The target is the flagellar protein FlaF from Cohaesibacter. The site is a mostly helical surface that mixes hydrophobic and charged side chains, and the binder is an 89-residue miniprotein that lays two helices across it. Nothing here is measured in a lab: both the structures and the effect of each change are computed.

Target sequence: MYNQSAAKAYQQAGNIGGSPREKEAAMFLKAAAFLQRAKAETSTREDWDHALSFNRNVWTFIVGELMDDNHEMPAEIRQNIVNLGIFTFNQTLRIIGEPRSTGVDALININRSIAEGLRGKT

Starting binder: MKKEDDRRKEVKKEYIKQFIKDLKFLFKKAKKKLRKEMSEEDDEESDDDDDDDSDTYNKDDIRFYKRLLKAFKKNLKKWKKELKELEED

Here is the predicted structure of the unmutated complex.
């Protein structure tokens, strides 16, 4: 399976929460946590690459799921989330190789905002 | 300095290759979904204003997939160009 890393993250989130929305929120929060820890001056290049790769895998998985999950979420909302996913891919490309770049804050904030939305905070 | 520039360039090439691979997979999936939705849509309505596509939920999904394909195609073109430029150095 091509997206096995993202599928594993989704399964781990399921061990924590119950509903699919809670599992998805946990995946985004875990990705945000990896990115936040990678900002530390003690982090390594491998920590940075892992955080960015994990975040990319989460977003690739979620974009794929939004194509299949058409009943609970309106098309406009799905489009907005996919547009954010595309933004995160392009932002990753801009900041790759610069482990303490402040550009990573946008990725963290997006992930946390998505997770809040999935948990129904309005 | 040259060593750092070479390393940064190689890391960037690898991420672009992975982005292209992932986006091709998503593009194929969206194309398949669009084809399915269009084949299941009843096109037997009258020949008036078919370009007004705010009418049905099925039209919203078709619009969603069309927008996705357009966005994916644009980004694939951009990333392939950037990869080519990096490989020519």
């Amino acid at each position: 399976m091509y997206n096995q890393s993202a599928a594993k993250a989704y399964q781990q989130a399921g061990n924590i929460g119950g509903s699919p929305r809670e599992k998805e929120a946990a995946m985004f929060l875990k990705a945000a946590a990896f990115l936040q820890r990678a900002k530390a001056e003690t982090s390594t290049r491998e920590d940075w690459d892992h955080a960015l790769s994990f975040n990319r895998n989460v977003w690739t998985f979620i974009v794929g799921e939004l194509m299949d999950d058409n009943h609970e979420m309106p098309a406009e909302i799905r489009q907005n989330i996919v547009n954010l996913g595309i933004f995160t891919f392009n932002q990753t490309l801009r900041i790759i190789g610069e482990p303490r770049s402040t550009g990573v804050d946008a990725l963290i904030n997006i992930n946390r905002s998505i997770a809040e939305g999935l948990r129904g905070k309005t | 300095m040259k060593k750092e520039d070479d390393r940064r360039k190689e890391v960037k090439k690898e991420y672009i290759k992975q982005f292209i691979k992932d986006l091709k997979f998503l593009f194929k999936k969206a194309k398949k979904k669009l084809r399915k939705e269009m084949s299941e849509e009843d096109d037997e309505e009258s020949d008036d204003d078919d370009d007004d596509d705010s009418d049905t939920y099925n039209k919203d999904d078709i619009r969603f997939y069309k927008r996705l394909l357009k966005a994916f195609k644009k980004n694939l073109k951009k990333w392939k160009k950037e990869l080519k430029e990096l490989e020519e150095d």

Each variant is compared with the template, meaning the best design so far. Mutations are always in the binder.

K21E/K33L, in the first helix, leaves the prediction about where it was. Position 21 has no steady contact with either side chain. K33 trades its salt bridge with the target's D68 for a leucine contact with target M67, so that bridge looks replaceable.

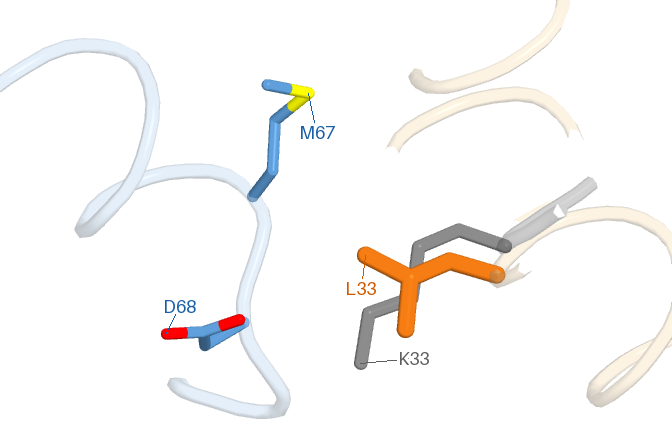
K33L beside target M67 and D68, with the old side chain gray, the new one orange and target residues blue. These views use one predicted model apiece and draw its polar contacts as dashes; the text counts only contacts that most of the models share.

K12L/W79N is predicted to bind worse. In the second helix, W79 covers the target's F89 and L93 and hydrogen bonds to its N90, whereas asparagine hardly reaches this patch. L12 keeps target I96 but lets go of L93. Lost hydrophobic coverage is a plausible cause, though either mutation could be responsible.

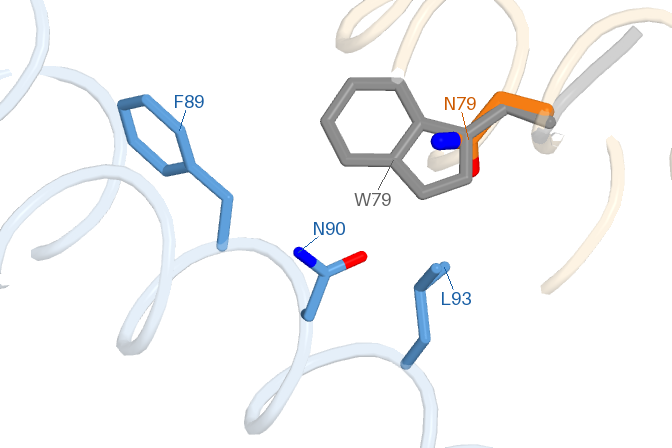
W79N with target F89, N90 and L93.

R7D/K12F is disfavored by the calculation. Aspartate removes a like-charge pairing with target R45 but makes almost no contact itself. F12 touches target L93 and I96 just as lysine does, while binder V11 loses I96. The contacts offer no clear explanation beyond that small loss.

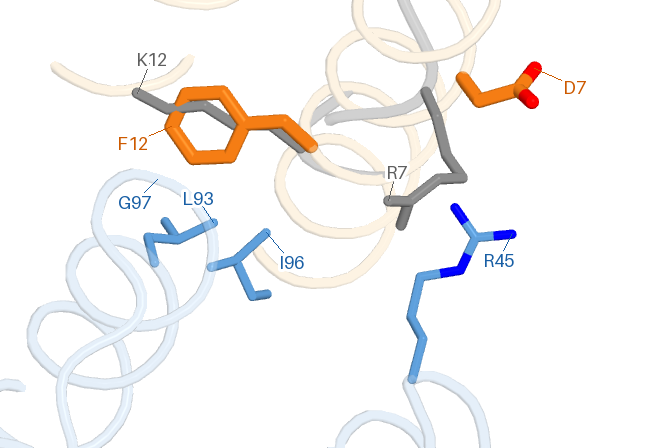
R7D and K12F with target R45, L93, I96 and G97.

D60Q makes no real difference to the calculation. Both side chains only graze the target's A75 from the second helix, so there is probably little to gain or lose.

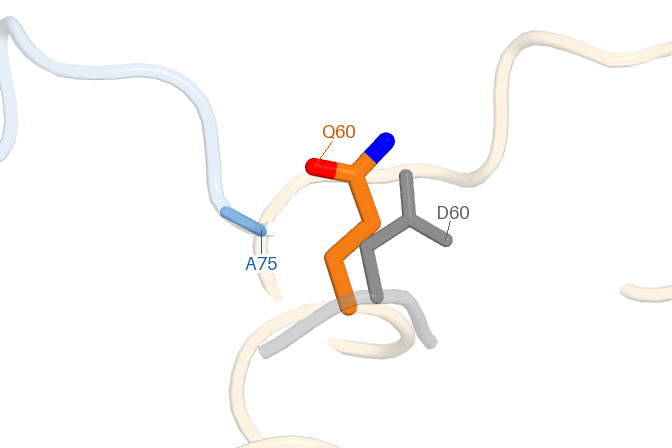
D60Q next to target A75.

F64T/R67W is computed to be strongly unfavorable. The F64 ring sits against the target's M67, R78, Q79 and V82, and the small, polar threonine gives up nearly all of that. W67 reaches beyond target Q79 to V82 and N83, but binder F19 and F72 lose contacts elsewhere. I suspect the space left by F64, although the pair is not separated.

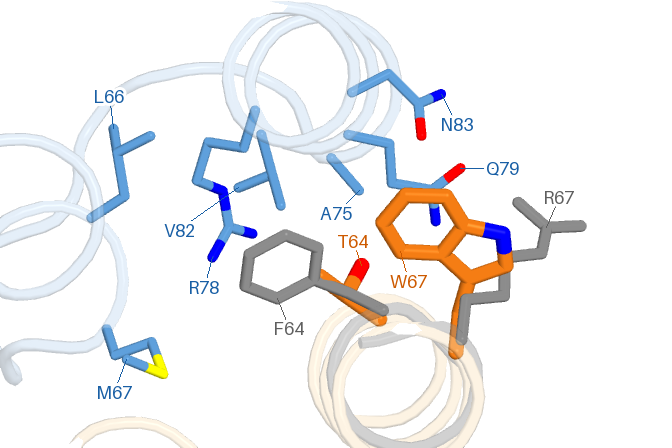
F64T and R67W with target M67, A75, R78, Q79, V82 and N83.

F72Y is predicted to bind far worse, and it adds only a hydroxyl. From the second helix, phenylalanine contacts the target's M67, V82 and I86, while tyrosine retains just I86. The likely reading is that this hydrophobic patch has neither room nor a partner for a polar tip.

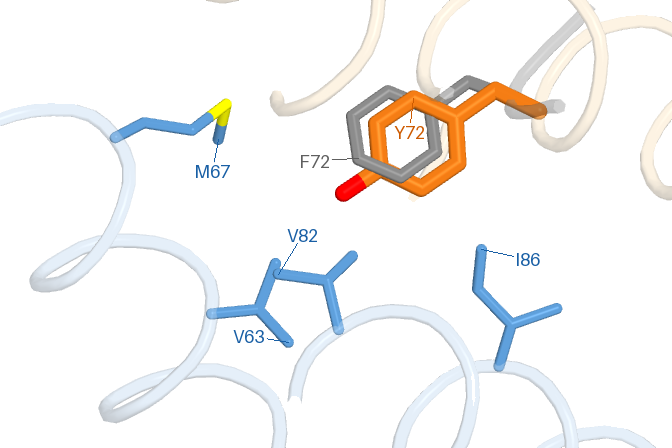
F72Y among target V63, M67, V82 and I86.

K29A/F64Q is heavily disfavored. In the template, K29 hydrogen bonds to the backbone of target G64, lies along M67 and pairs with D68. Alanine can do none of the polar work, and glutamine removes the ring at 64. The variant cannot be placed on the target with confidence, so its new contacts are unknown.

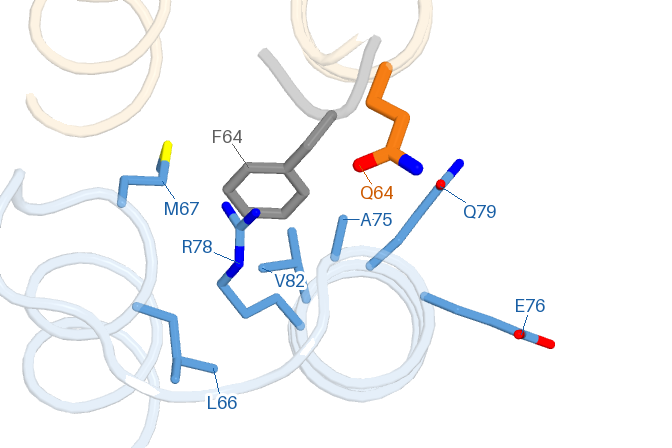
F64Q near target M67, R78, Q79 and V82.

With R7Y/Q18G, predicted binding is essentially unchanged. Tyrosine replaces the like-charge pairing with target R45 by resting against it and hydrogen bonding to target D49. Glycine meanwhile gives up most of Q18's contact with target R56. The effects may cancel, or both may be small.

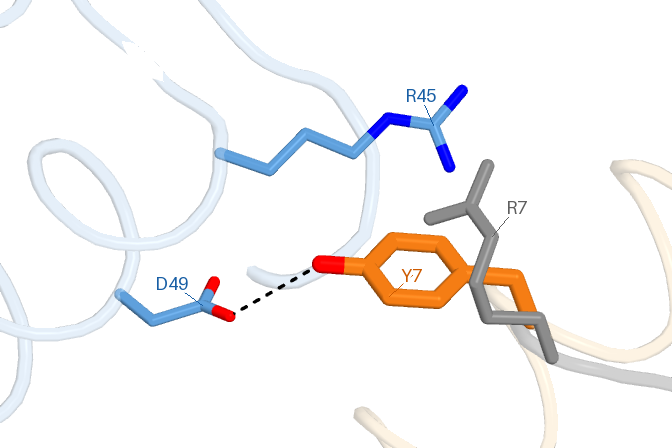
R7Y with target R45 and D49.

Y15H is favored by the calculation and becomes the template. In the first helix, tyrosine hydrogen bonds to the backbone of target D49 and touches L52, T92 and I96. Histidine keeps L52 and I96 and bonds to the D49 side chain, and binder R8 gains target G97. A smaller polar ring seems to suit this boundary between charged and hydrophobic surface.

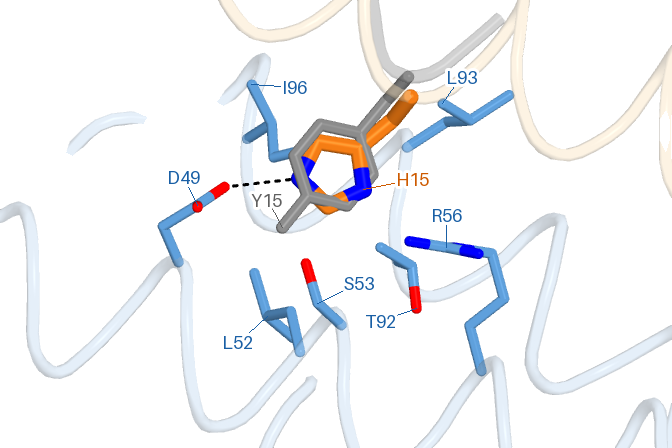
Y15H with target D49, L52, T92 and I96.

On this new template, F64L/Y65K is predicted to bind much worse. Leucine holds target R78 and Q79 but not M67 or V82. Lysine loses Y65's hydrogen bond to the target's M67 backbone and only brushes that residue. Binder F72 also slips off target V82, suggesting that these neighboring aromatics support one another.

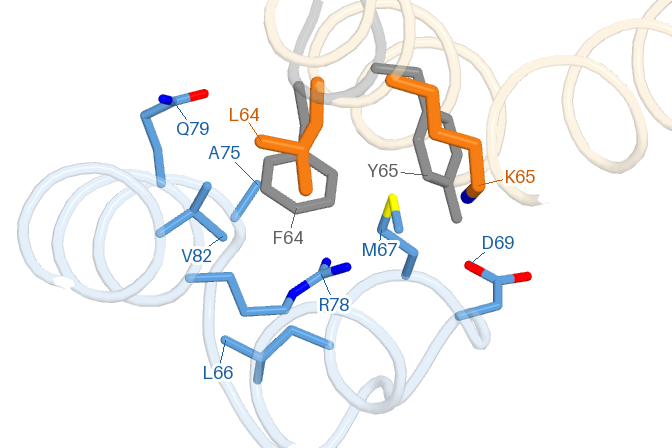
F64L and Y65K with target M67, D69, R78, Q79 and V82.

Y65H alone is computed to be unfavorable. Histidine preserves both the backbone hydrogen bond and the contact with target M67, so the local picture does not explain it. Elsewhere, binder R8, D22 and F72 lose contacts with target G97, T60 and V82 respectively. The larger tyrosine may help seat the whole binder.

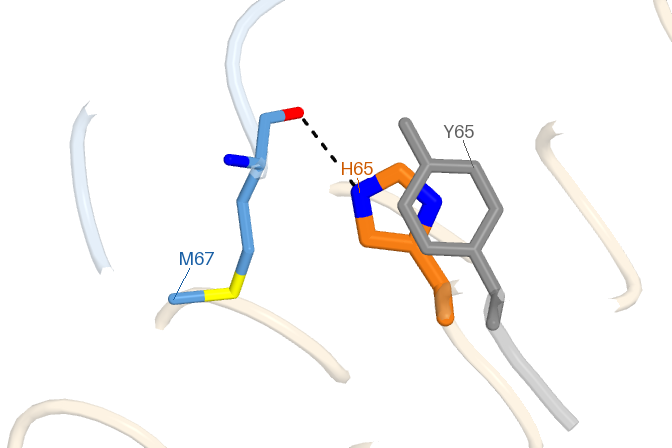
Y65H beside target M67.

K33S/W79F comes out roughly level with the template. Serine swaps the salt bridge to target D68 for a hydrogen bond to the M67 backbone. F79 shifts from target F89 and N90 toward L93, and binder L23 picks up F89. Both W79 and binder N75 lose their bonds to target N90, so tryptophan's hydrogen bond appears dispensable.

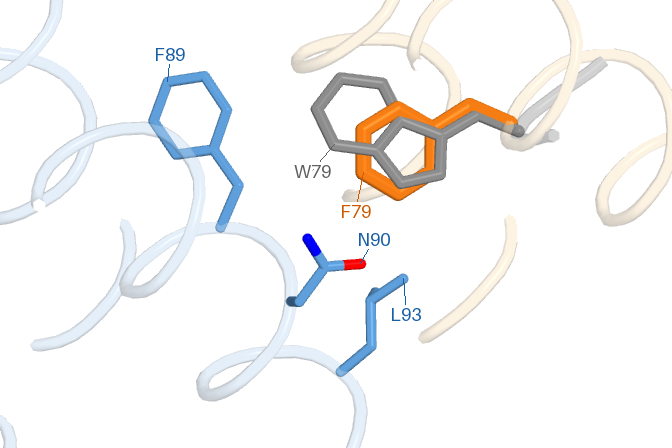
W79F with target F89, N90 and L93.

The calculation disfavors R8L/K29F. Leucine keeps target G97 but drops R8's contacts with I96 and P99. F29 still touches target M67, yet cannot bond to the G64 backbone or pair with D68. Binder D22 also loses its salt bridge to target R56. These edge positions probably suit long, basic side chains better than hydrophobic ones.

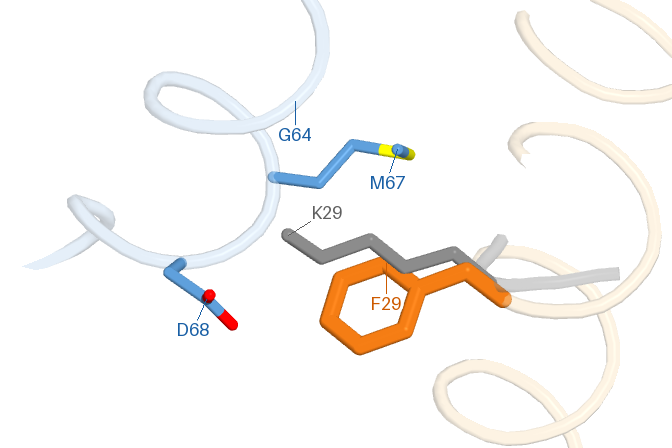
K29F with target G64, M67 and D68.

R7Y/L68W is also predicted to bind worse. Y7 rests on target R45, this time without bonding to D49. W68 keeps leucine's contacts with target M67 and V82 and extends to R78 and Q79, but binder F64 loses V82 and Y65 loses packing against M67. Since R7Y is tolerated in the earlier pair, crowding by tryptophan is the likelier cause.

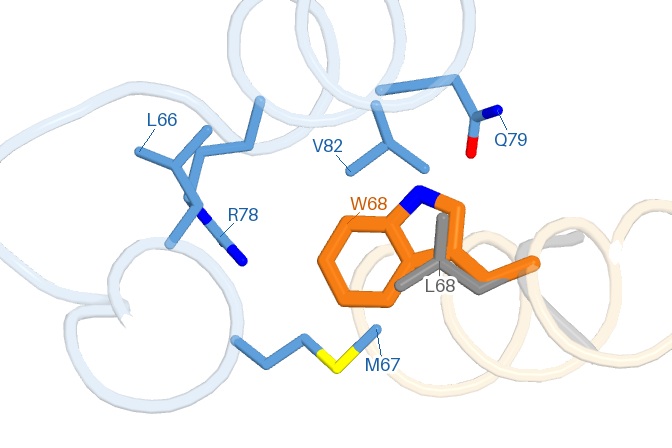
L68W among target M67, R78, Q79 and V82.

E4D is neutral in the calculation. Near the start of the first helix, neither acid holds a steady contact here, and binder R8 loses target G97 at no evident cost.

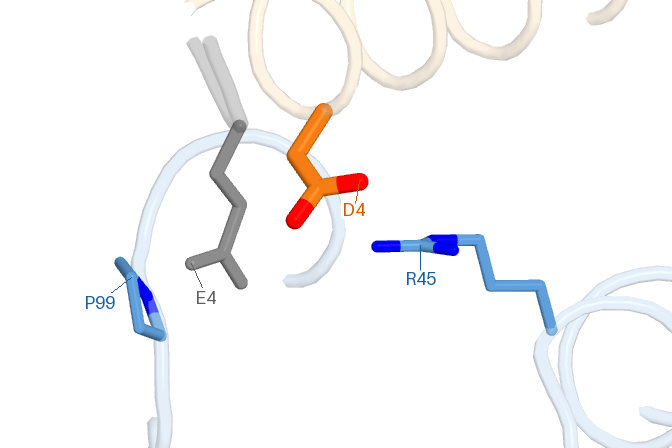
E4D near target R45 and P99.

N75Q/W79F is computed to be favorable, and both mutations enter the template. The longer glutamine keeps the hydrogen bond to target N90 and also reaches I86. F79 now covers target F89, N90 and L93, while binder L23 and A30 gain F89 and M67 respectively. W79F brings no gain alongside K33S, so the benefit may come from Q75 or from the combination.

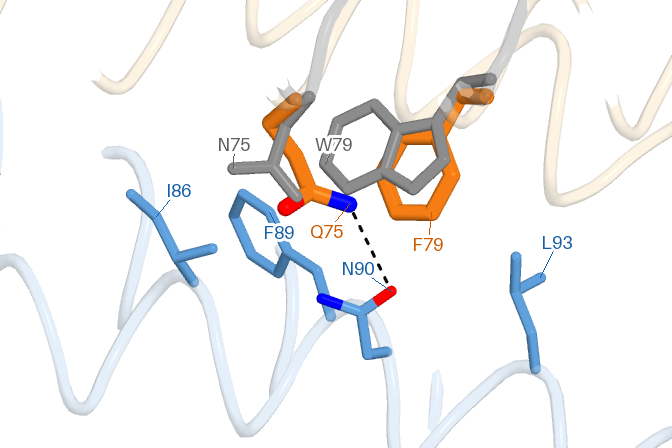
N75Q and W79F with target I86, F89, N90 and L93.

D61Q/L68M has little predicted effect. In the second helix, the salt bridge to target R78 becomes a hydrogen bond, and methionine keeps target V82 while losing M67. Position 68 seems to accept a flexible side chain of about leucine's size.

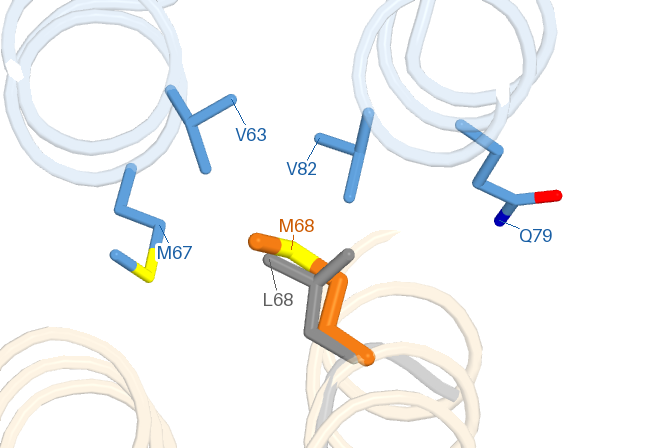
L68M with target V63, M67, Q79 and V82.

E37K/Q75F is strongly disfavored by the calculation. K37 creates a salt bridge to target D69 where glutamate has no steady contact. F75 touches target I86 but cannot hydrogen bond to N90, and binder F72 loses both V82 and I86. The new ring probably displaces F72, which an extra peripheral bridge would not make up for.

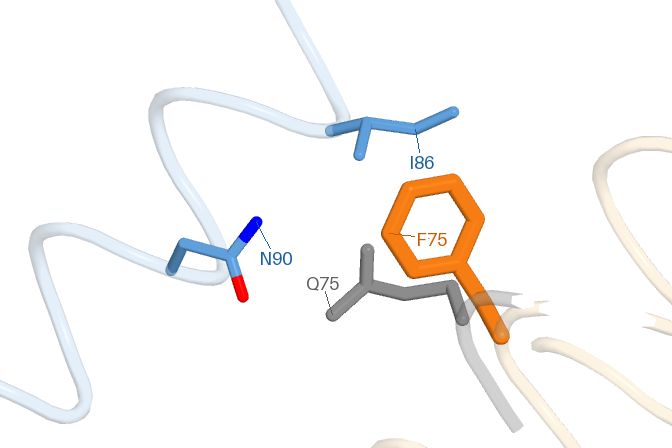
Q75F with target I86 and N90.

V11M/F19M is predicted to bind better and is carried forward. Valine touches only target I96, whereas methionine also stretches to R45, W48 and D49. M19 keeps phenylalanine's contacts with target R56, F89, T92 and L93, and binder H15 sits closer against L52 and S53. The added reach at 11 is the more visible gain, but neither mutation is tested alone.

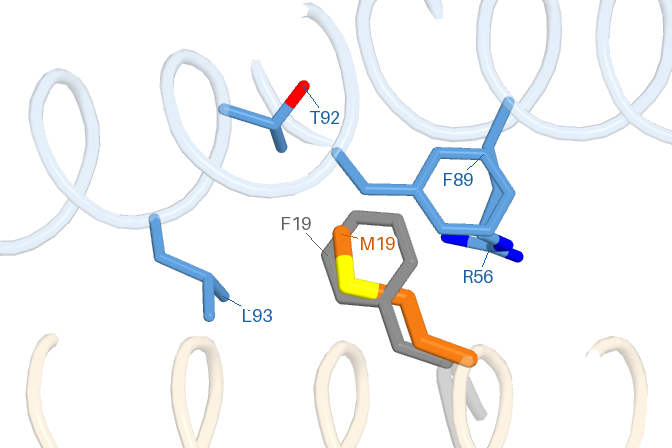
F19M with target R56, F89, T92 and L93.

The best design overall is therefore V11M/Y15H/F19M/N75Q/W79F. It is predicted to bind far better than the start, with a confidently modelled interface.

Final binder: MKKEDDRRKEMKKEHIKQMIKDLKFLFKKAKKKLRKEMSEEDDEESDDDDDDDSDTYNKDDIRFYKRLLKAFKKQLKKFKKELKELEED

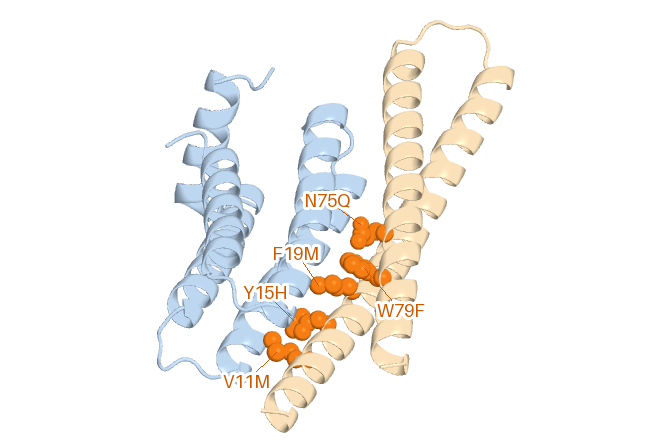
The final complex, with the target pale blue, the binder pale orange and side chains that differ from the start as orange spheres.

For this target, the predictions favor a snug hydrophobic cluster around its M67, V82 and I86, built from binder F64, Y65, a medium-sized residue at 68, and F72. The single mutations make the clearest case for keeping F72 and Y65, and every variant that replaces F64 does far worse. The target's F89, L93 and I96 form a second patch, which in the best design takes methionines at binder 11 and 19 and phenylalanine at 79.

Around these patches, the calculation favors well-placed polar groups: binder H15 against target D49, Q75 against N90, and K29 against G64 and D68, with D22 retained opposite R56. Binder positions 4, 21, 33, 60 and 61 look tolerant. The changes to avoid, judging partly from paired mutations, are a hydroxyl at 72, loss of the rings at 64 or 65, a small polar residue at 79, and bulky rings at 68 or 75 that gain contacts or space at their neighbors' expense.